Biochemist: A lone tryptophan sits in a loop of our target, a DUF7716 domain-containing protein from Shewanella.

The target sequence is: MRLTLTLETLLSQLGSFSWHLDVYKALEQPLNPTMAVLIIDDELEEERDQQDDPLDPQTQGYQYFLSIADLQSIKANLEQQMPNATLHDLIHAVSYYDQTDAYMNLES

The starting antibody Fv is: VH: QVQLVQSGAEVKKPGASVKVSCKASGYVSLFASMHWVRQAPGQGLEWMGYIIAALGSIKYNEKFKGKATMTSDTSASTAYMELSSLRSDDTAVYYCARPADGEQFASYWGQGTTVTVSS VL: DIVMTQSPSTLSASVGDRVTITCKASQSIKNNLAWYQQKPGKAPKLLISDASTLQSGVPSRFSGSGSGTEFTLTISSLQPDDFATYFCQQDDKGDVTFGQGTKLEIK

Predicted structure:
């Protein structure tokens, strides 16, 4: 089973999702609050490409983005540095992590 | 706050089946996992699998595939675990458990349901 | 499958003692490790998540450490309420396994 949400809806309800679920996004666009994301349990998908990624999301125009665990970790890291972080701050931290494979560090 | 209340103890004969229920009270996310854990007498904890009701996704420990069937009734905030073709070594306490929102590990546990299989 | 091996299987100690329980994973699980306490006839109680994060309401004499493949639970000064069985649990990518348990008994 799959669920389609906006990015802002996902991020605003992030604690409600099981940590091992995976998030997919539309190809090659900057992150924005209204973009569609697809939530799936990747461990249960059977058909896969050569990178061990599920084929079905790809036929729908989605590519792997991040896991719920990754998103929860990014949020926790951001909130330790910026207790009053906004949704826009979180999208920025998520974008940074997605591009660099590292947490955004506001001190450095 | 979440409370998990399980159905009462069951005594069954070999070959029968049993269905254990786990009713959640309080706020419960349908996107969170509900886990089932078994503990045979004098033994350790054994993970049986999880269900995520909103996605209809279910993962079984390979050991329990074909033995256990997990379902949910979201309107009743209740998860179910059915054991088929019971044998004496299915005698155990069966727990439901789930994490708090935003957490990975289960902080909410049902009280356990004792299933005894004897001839 | 990731095998979790606890040691010791049984530990005898006195009130006031410092005790350490070890859990080893057959492959790296990063910090995806929890510790549970279980008393006879009761459900397990989560003590520590993410290897070292103490749960709300758990006494500060409990602490966890480790990452990768080796993890420890330490009780700095045993109290009468601490005599129980302790389990580690890993949950790397939703493939859950428990250690076999460590029974902590009064000496």
């Amino acid at each position: 089973m799959r669920l389609t949400l906006t990015l802002e809806t996902l991020l605003s309800q992030l604690g409600s999702f099981s940590w091992h679920l995976d998030v997919y996004k539309a190809l090659e666009q900057p992150l924005n609050p209204t973009m569609a994301v697809l939530i799936i349990d990747d461990e249960l998908e059977e058909e896969r490409d050569q990178q061990d990624d599920p084929l079905d999301p790809q036929t729908q125009g989605y590519q792997y983005f991040l896991s719920i665990a990754d998103l929860q970790s990014i949020k926790a890291n951001l909130e330790q540095q910026m207790p009053n972080a906004t949704l826009h701050d979180l999208i920025h931290a998520v974008s940074y992590y997605d591009q660099t494979d590292a947490y955004m560090n506001l001190e450095s | 706050q979440v409370q998990l209340v399980q159905s009462g103890a069951e005594v069954k004969k070999p070959g029968a089946s049993v269905k254990v229920s786990c009713k959640a009270s309080g706020y419960v996310s349908l996107f969170a996992s509900m886990h089932w854990v078994r503990q045979a007498p004098g033994q350790g904890l054994e993970w049986m699998g999880y269900i995520i009701a909103a996605l209809g996704s279910i993962k079984y420990n390979e050991k329990f595939k074909g033995k256990a069937t997990m379902t949910s009734d979201t309107s009743a905030s209740t998860a179910y675990m059915e054991l088929s073709s019971l044998r004496s070594d299915d005698t155990a306490v069966y727990y439901c458990a789930r994490p708090a929102d935003g957490e990975q590990f289960a902080s909410y546990w049902g009280q356990g349901t004792t299933v005894t299989v004897s001839s | 499958d990731i095998v979790m091996t606890q040691s010791p299987s049984t530990l005898s100690a006195s009130v006031g003692d410092r005790v350490t329980i070890t859990c080893k994973a057959s492959q790296s699980i990063k910090n995806n490790l929890a510790w549970y306490q279980q008393k006879p006839g009761k459900a397990p109680k989560l003590l520590i998540s993410d290897a070292s994060t103490l749960q709300s309401g758990v006494p500060s004499r409990f602490s966890g450490s480790g990452s990768g493949t080796e993890f420890t639970l330490t009780i700095s000064s045993l109290q009468p309420d601490d005599f129980a069985t302790y389990f580690c649990q890993q949950d790397d990518k939703g493939d859950v396994t428990f250690g076999q348990g460590t029974k902590l008994e009064i000496k």

How do the two meet?

Structural biologist: All structures and binding effects here are computed, not measured. Numbering is sequential along each chain; H: and L: mark the binder's heavy and light chains, and target residues have no prefix. That tryptophan, Trp19, lies against H:Gln104 and L:Asp91. CDR-H1 follows Ser16 to Ser18, while CDR-H2 covers His20, Leu21, Asp41 and the N-terminus.

Biochemist: Is H:Phe31Leu + H:Ser57Ala likely to make the binder stickier?

Structural biologist: No, likely less sticky. H:Phe31 rests against Leu3 and Phe17, and H:Ser57 hydrogen-bonds to Asp41. This design has no reliable pose, so the cost could come from losing the ring, the hydroxyl or both. The start remains the working design.

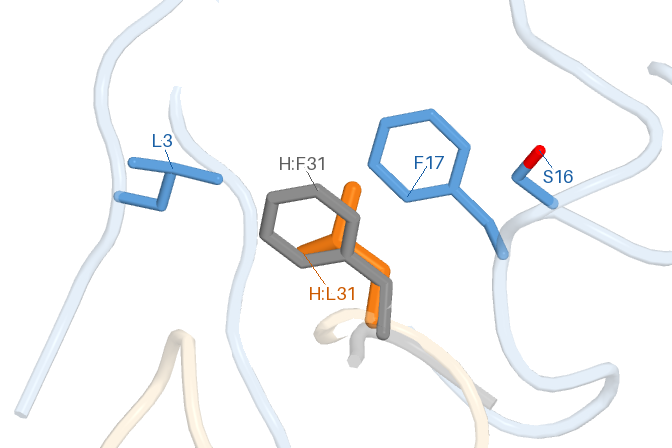
H:Phe31Leu beside Leu3, Ser16 and Phe17, with the old side chain gray, the new one orange and target residues blue. In every panel, a dashed line is a polar contact in that particular model; the discussion ignores those that don't recur across predictions.

Biochemist: How would you describe the impact of H:Ile52Thr on binding?

Structural biologist: Negative, most likely. H:Ile52 in CDR-H2 makes a hydrophobic contact with Leu21. The new contacts are uncertain, but smaller, more polar threonine probably suits that neighbour less well.

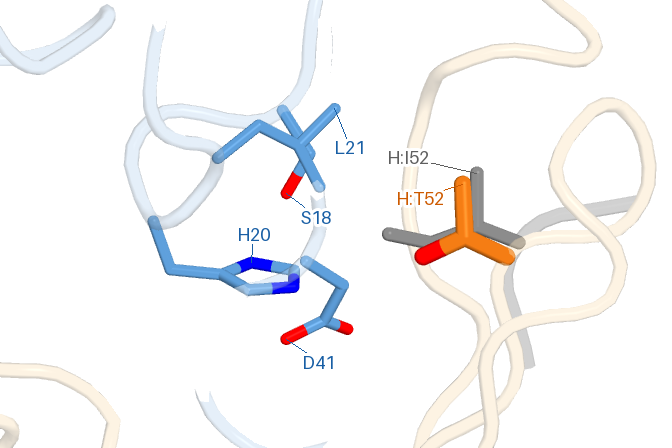
H:Ile52Thr among Ser18, His20, Leu21 and Asp41.

Biochemist: Does H:Ser33Gly + H:Tyr50Thr still hold onto the target as well?

Structural biologist: No, it is predicted to hold less well. H:Ser33 only grazes Ser18, whereas H:Tyr50 leans on His20 and hydrogen-bonds to both His20 and Asp41. Threonine presumably cannot reach as far, but no dependable pose emerges, and the glycine may share the blame.

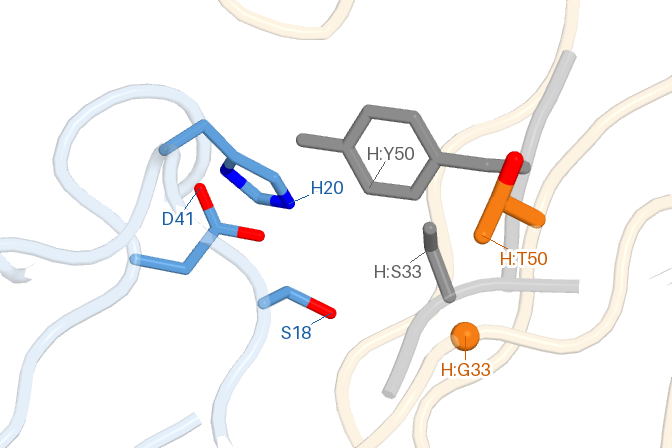
H:Ser33Gly + H:Tyr50Thr with Ser18, His20 and Asp41.

Biochemist: What is the net effect of H:Gln104Lys?

Structural biologist: A predicted gain in binding, making this the working design. Like glutamine, lysine at this CDR-H3 position lies against Trp19, and its backbone now hydrogen-bonds to that residue. Elsewhere, L:Lys93 gains a salt bridge with Asp22. A long, positively charged side chain plausibly suits the electron-rich indole ring.

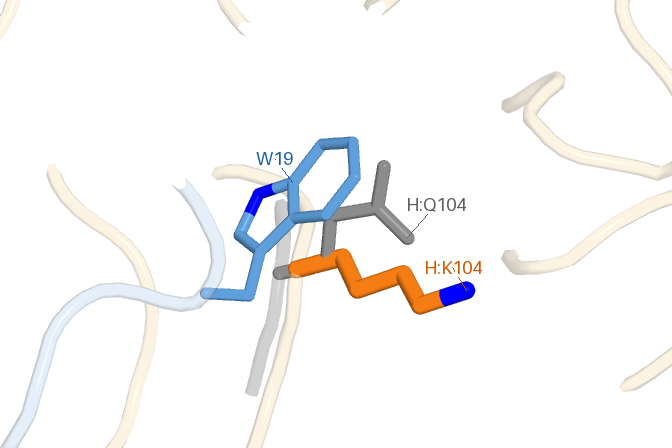
H:Gln104Lys beside Trp19.

Biochemist: Weaker or stronger with H:Gly102Pro?

Structural biologist: Weaker, by prediction. H:Gly102 in CDR-H3 shares a backbone hydrogen bond with Gly15, while proline merely brushes Gly15 and Gln72. Proline lacks an amide hydrogen and restricts the backbone, either of which could explain the lost bond.

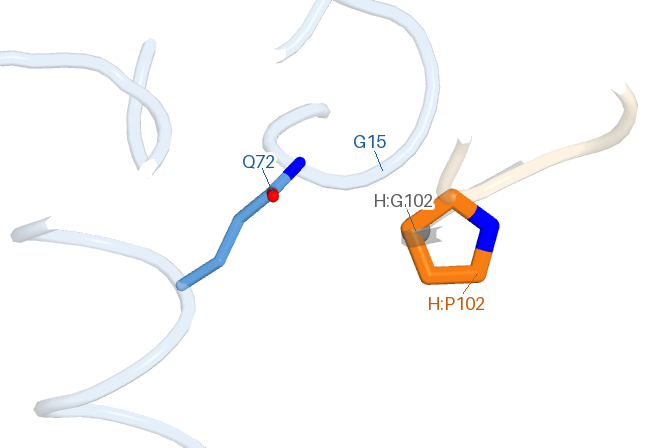
H:Gly102Pro with Gly15 and Gln72.

Biochemist: Before I put H:Ser33Ala on the order sheet, does it hurt binding?

Structural biologist: No, it is computed to be essentially neutral. Serine at this CDR-H1 position skims Ser18 and His20; alanine bonds to Ser18 through its backbone, while H:Lys104 loses its hydrogen bond to Trp19. The hydroxyl seems dispensable, though the working design keeps serine.

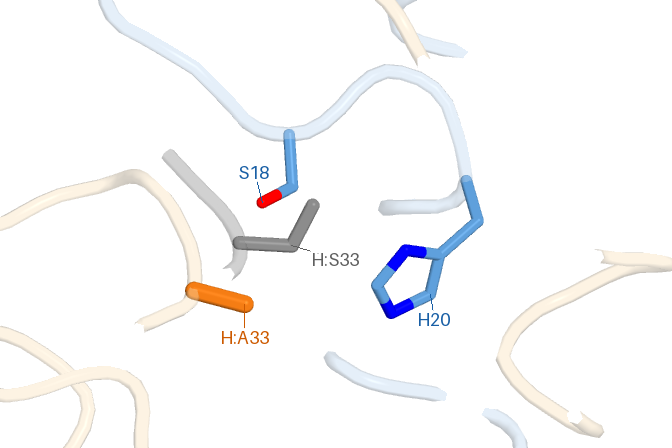
H:Ser33Ala near Ser18 and His20.

Biochemist: Is H:Ile52Glu + L:Lys93Ala likely to be stickier?

Structural biologist: No, likely far less sticky. It replaces the isoleucine contacting Ser18 and Leu21 and removes the lysine paired with Asp22. A charge beside Leu21 could be costly, but the complex cannot be placed reliably, and neither mutation is isolated.

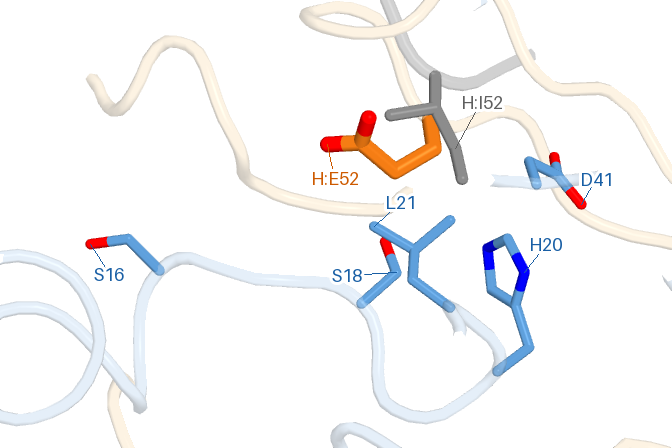
H:Ile52Glu amid Ser16, Ser18, His20, Leu21 and Asp41.

Biochemist: What impact does H:Lys104Pro have?

Structural biologist: Negative, most likely. Proline still touches Trp19 but loses the backbone hydrogen bond, and L:Asp91 lets go of His20. That bond to Trp19 also disappears harmlessly with H:Ser33Ala, so the missing charge or a stiffer loop may matter more.

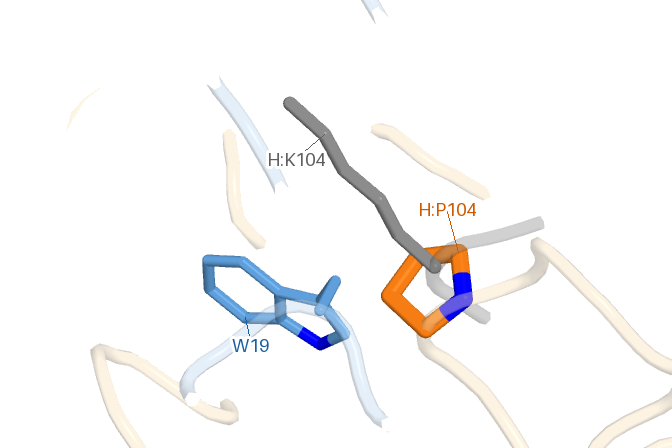
H:Lys104Pro next to Trp19.

Biochemist: Does H:Phe31Leu + H:Ile52Gly hold on as well as the working design?

Structural biologist: No, its predicted grip is far weaker. The ring against Leu3 and Phe17 goes, along with the side chain against Ser18 and Leu21. With no trustworthy pose, I can only infer that thinning both hydrophobic patches removes too much support.

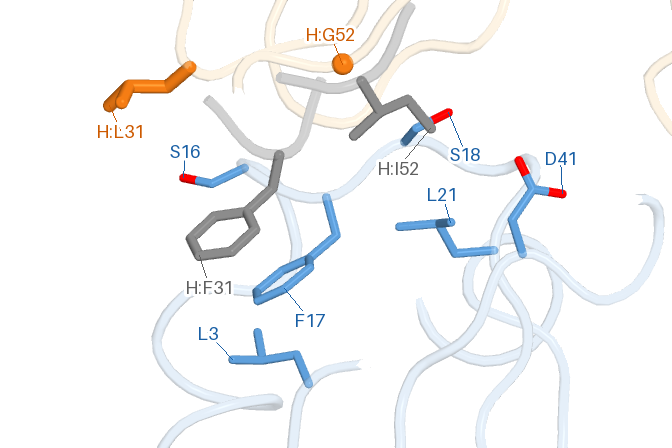
H:Phe31Leu + H:Ile52Gly laid onto the earlier design's pose, with Leu3, Phe17, Ser18 and Leu21.

Biochemist: What is the net effect of H:Ile52Asn?

Structural biologist: A large predicted loss in binding. Where asparagine would sit is unresolved, but it offers Ser18 and Leu21 a polar amide in place of a similarly sized hydrocarbon. Together with the threonine result, that suggests this position needs nonpolar bulk.

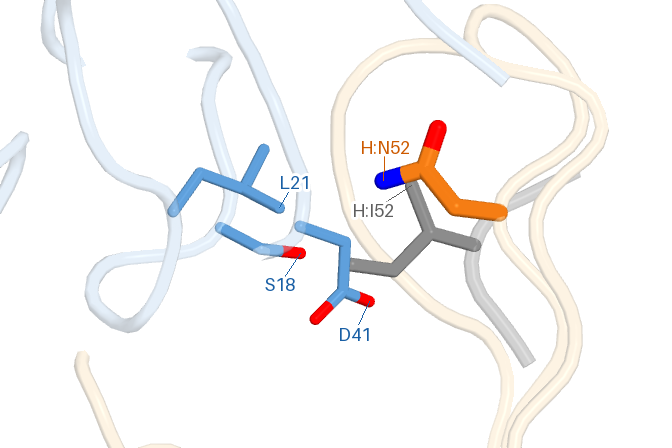
H:Ile52Asn with Ser18, Leu21 and Asp41.

Biochemist: Weaker or stronger with H:Ser57Lys?

Structural biologist: Weaker, as modelled. Serine's hydrogen bond to Asp41 gives way to salt bridges with Asp41 and Glu43. However, H:Tyr50 loses its bond to Asp41, and L:Lys93 its bridge to Asp22. The longer side chain may disturb more than its complementary charge repays.

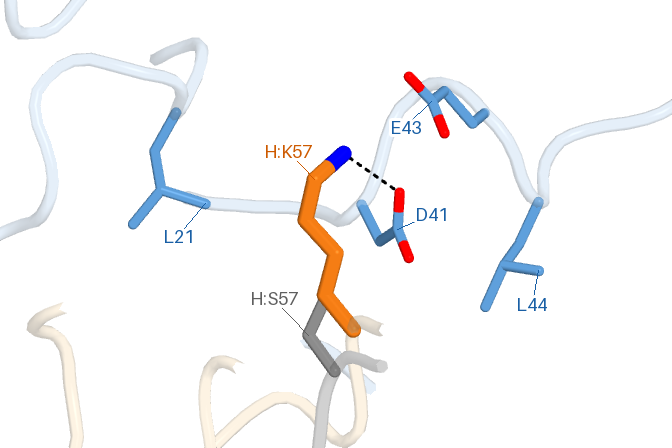
H:Ser57Lys among Leu21, Asp41, Glu43 and Leu44.

Biochemist: Before I order H:Phe31Tyr + H:Ser33Pro, does binding suffer?

Structural biologist: No, it is expected to be about the same, so the working design stands. Tyrosine keeps phenylalanine's contacts with Leu3, Phe17 and Ser18 and adds Ser16; proline, like serine, hardly reaches Ser18. Either ring seems acceptable. H:Ile52 loses its packing here, so those contacts alone don't explain its sensitivity.

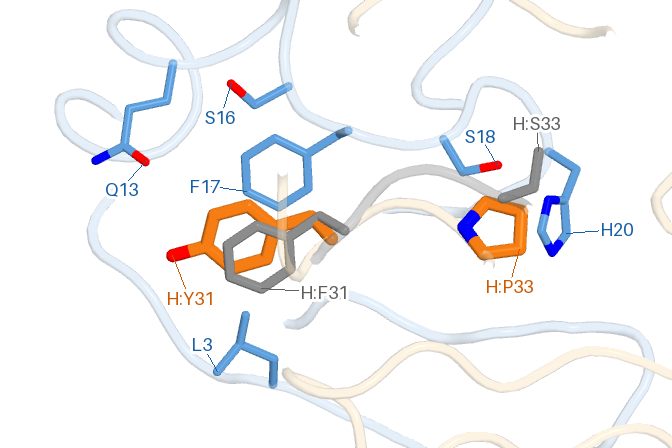
H:Phe31Tyr + H:Ser33Pro with Leu3, Gln13, Ser16, Phe17, Ser18 and His20.

Biochemist: Is H:Ala32Leu + L:Asp95Arg likely to make the binder stickier?

Structural biologist: Yes, likely stickier, and both join H:Gln104Lys in the working design. H:Ala32 shares a backbone hydrogen bond with Ser16; leucine instead nestles against Ser16 and Phe17. In CDR-L3, neither L:Asp95 nor L:Arg95 makes lasting contact in this comparison. Added hydrophobic packing could help, as could positive charge near an acidic target, but their shares cannot be separated.

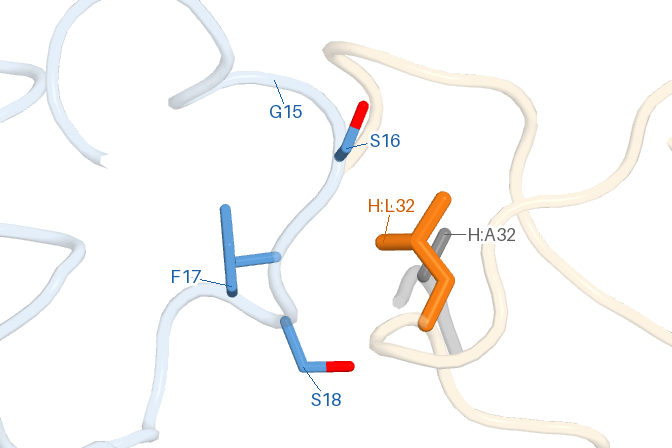
H:Ala32Leu alongside Gly15, Ser16, Phe17 and Ser18.

Biochemist: How would you describe the impact of H:Ala54Gly?

Structural biologist: Positive, most likely, and it is carried forward. Alanine at this CDR-H2 position just grazes Met1, and glycine makes no persistent contact. L:Asp91 gains a hydrogen bond to Trp19, while H:Asp101 loses one to Ser16. These contacts don't explain the gain; glycine may let the loop turn more easily.

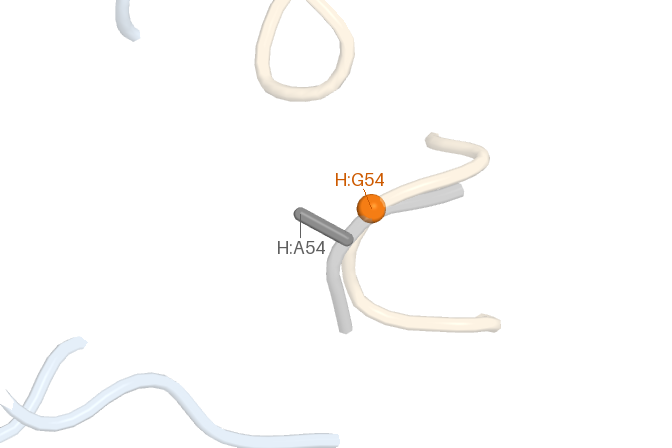
H:Ala54Gly, with no target residue close enough to draw.

Biochemist: Does H:Ser29Leu hold on as well as before?

Structural biologist: No, it is predicted to hold less well, so serine stays. Both side chains touch Ser16 from CDR-H1, but only serine's hydrogen-bonds to its backbone. Losing that bond is a plausible cause, and L:Asp91's bond to Trp19 also disappears.

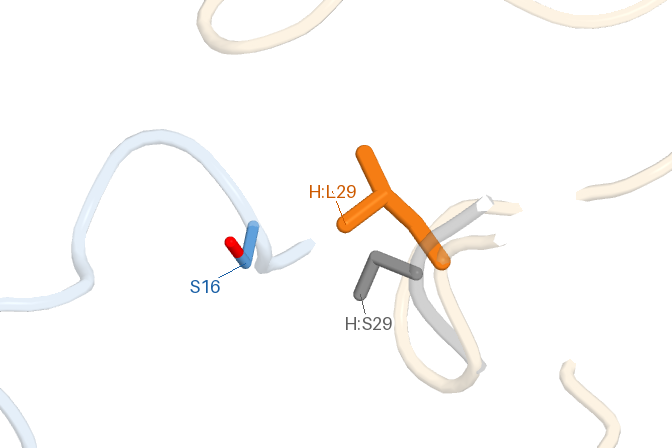
H:Ser29Leu beside Ser16.

Biochemist: Which design ranks highest overall?

Structural biologist: The one with H:Ala32Leu + H:Ala54Gly + H:Gln104Lys + L:Asp95Arg, predicted to bind far better than the start. Its interface is modelled with confidence, and here both L:Arg95 and H:Lys59 form salt bridges with Glu43.

Its sequence is: VH: QVQLVQSGAEVKKPGASVKVSCKASGYVSLFLSMHWVRQAPGQGLEWMGYIIAGLGSIKYNEKFKGKATMTSDTSASTAYMELSSLRSDDTAVYYCARPADGEKFASYWGQGTTVTVSS VL: DIVMTQSPSTLSASVGDRVTITCKASQSIKNNLAWYQQKPGKAPKLLISDASTLQSGVPSRFSGSGSGTEFTLTISSLQPDDFATYFCQQDDKGRVTFGQGTKLEIK

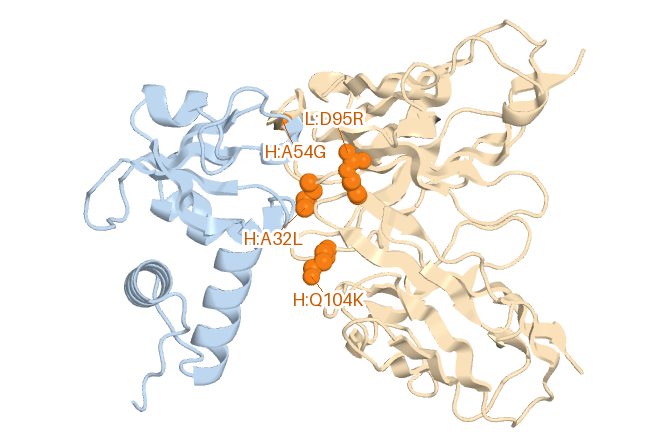
The whole final complex, with the target pale blue, the binder pale orange and side chains that differ from the start as orange spheres.

Biochemist: So what does this target want from a binder?

Structural biologist: The predictions favor hydrophobic cover: an aromatic ring like H:Phe31 over Leu3 and Phe17, and H:Ile52 beside Leu21. Around these, they favor hydroxyls, with H:Ser29 at Ser16, H:Tyr50 at His20 and Asp41, and small H:Ser57 at Asp41. Trp19 is best served by H:Lys104 alongside L:Asp91, and the loops by H:Gly54 and H:Gly102. Nonpolar H:Leu32 and positive L:Arg95 are favored as a pair. Avoid polar replacements for H:Ile52, proline in place of H:Gly102 or H:Lys104, leucine for H:Ser29, and lysine for H:Ser57, however attractive its salt bridges look.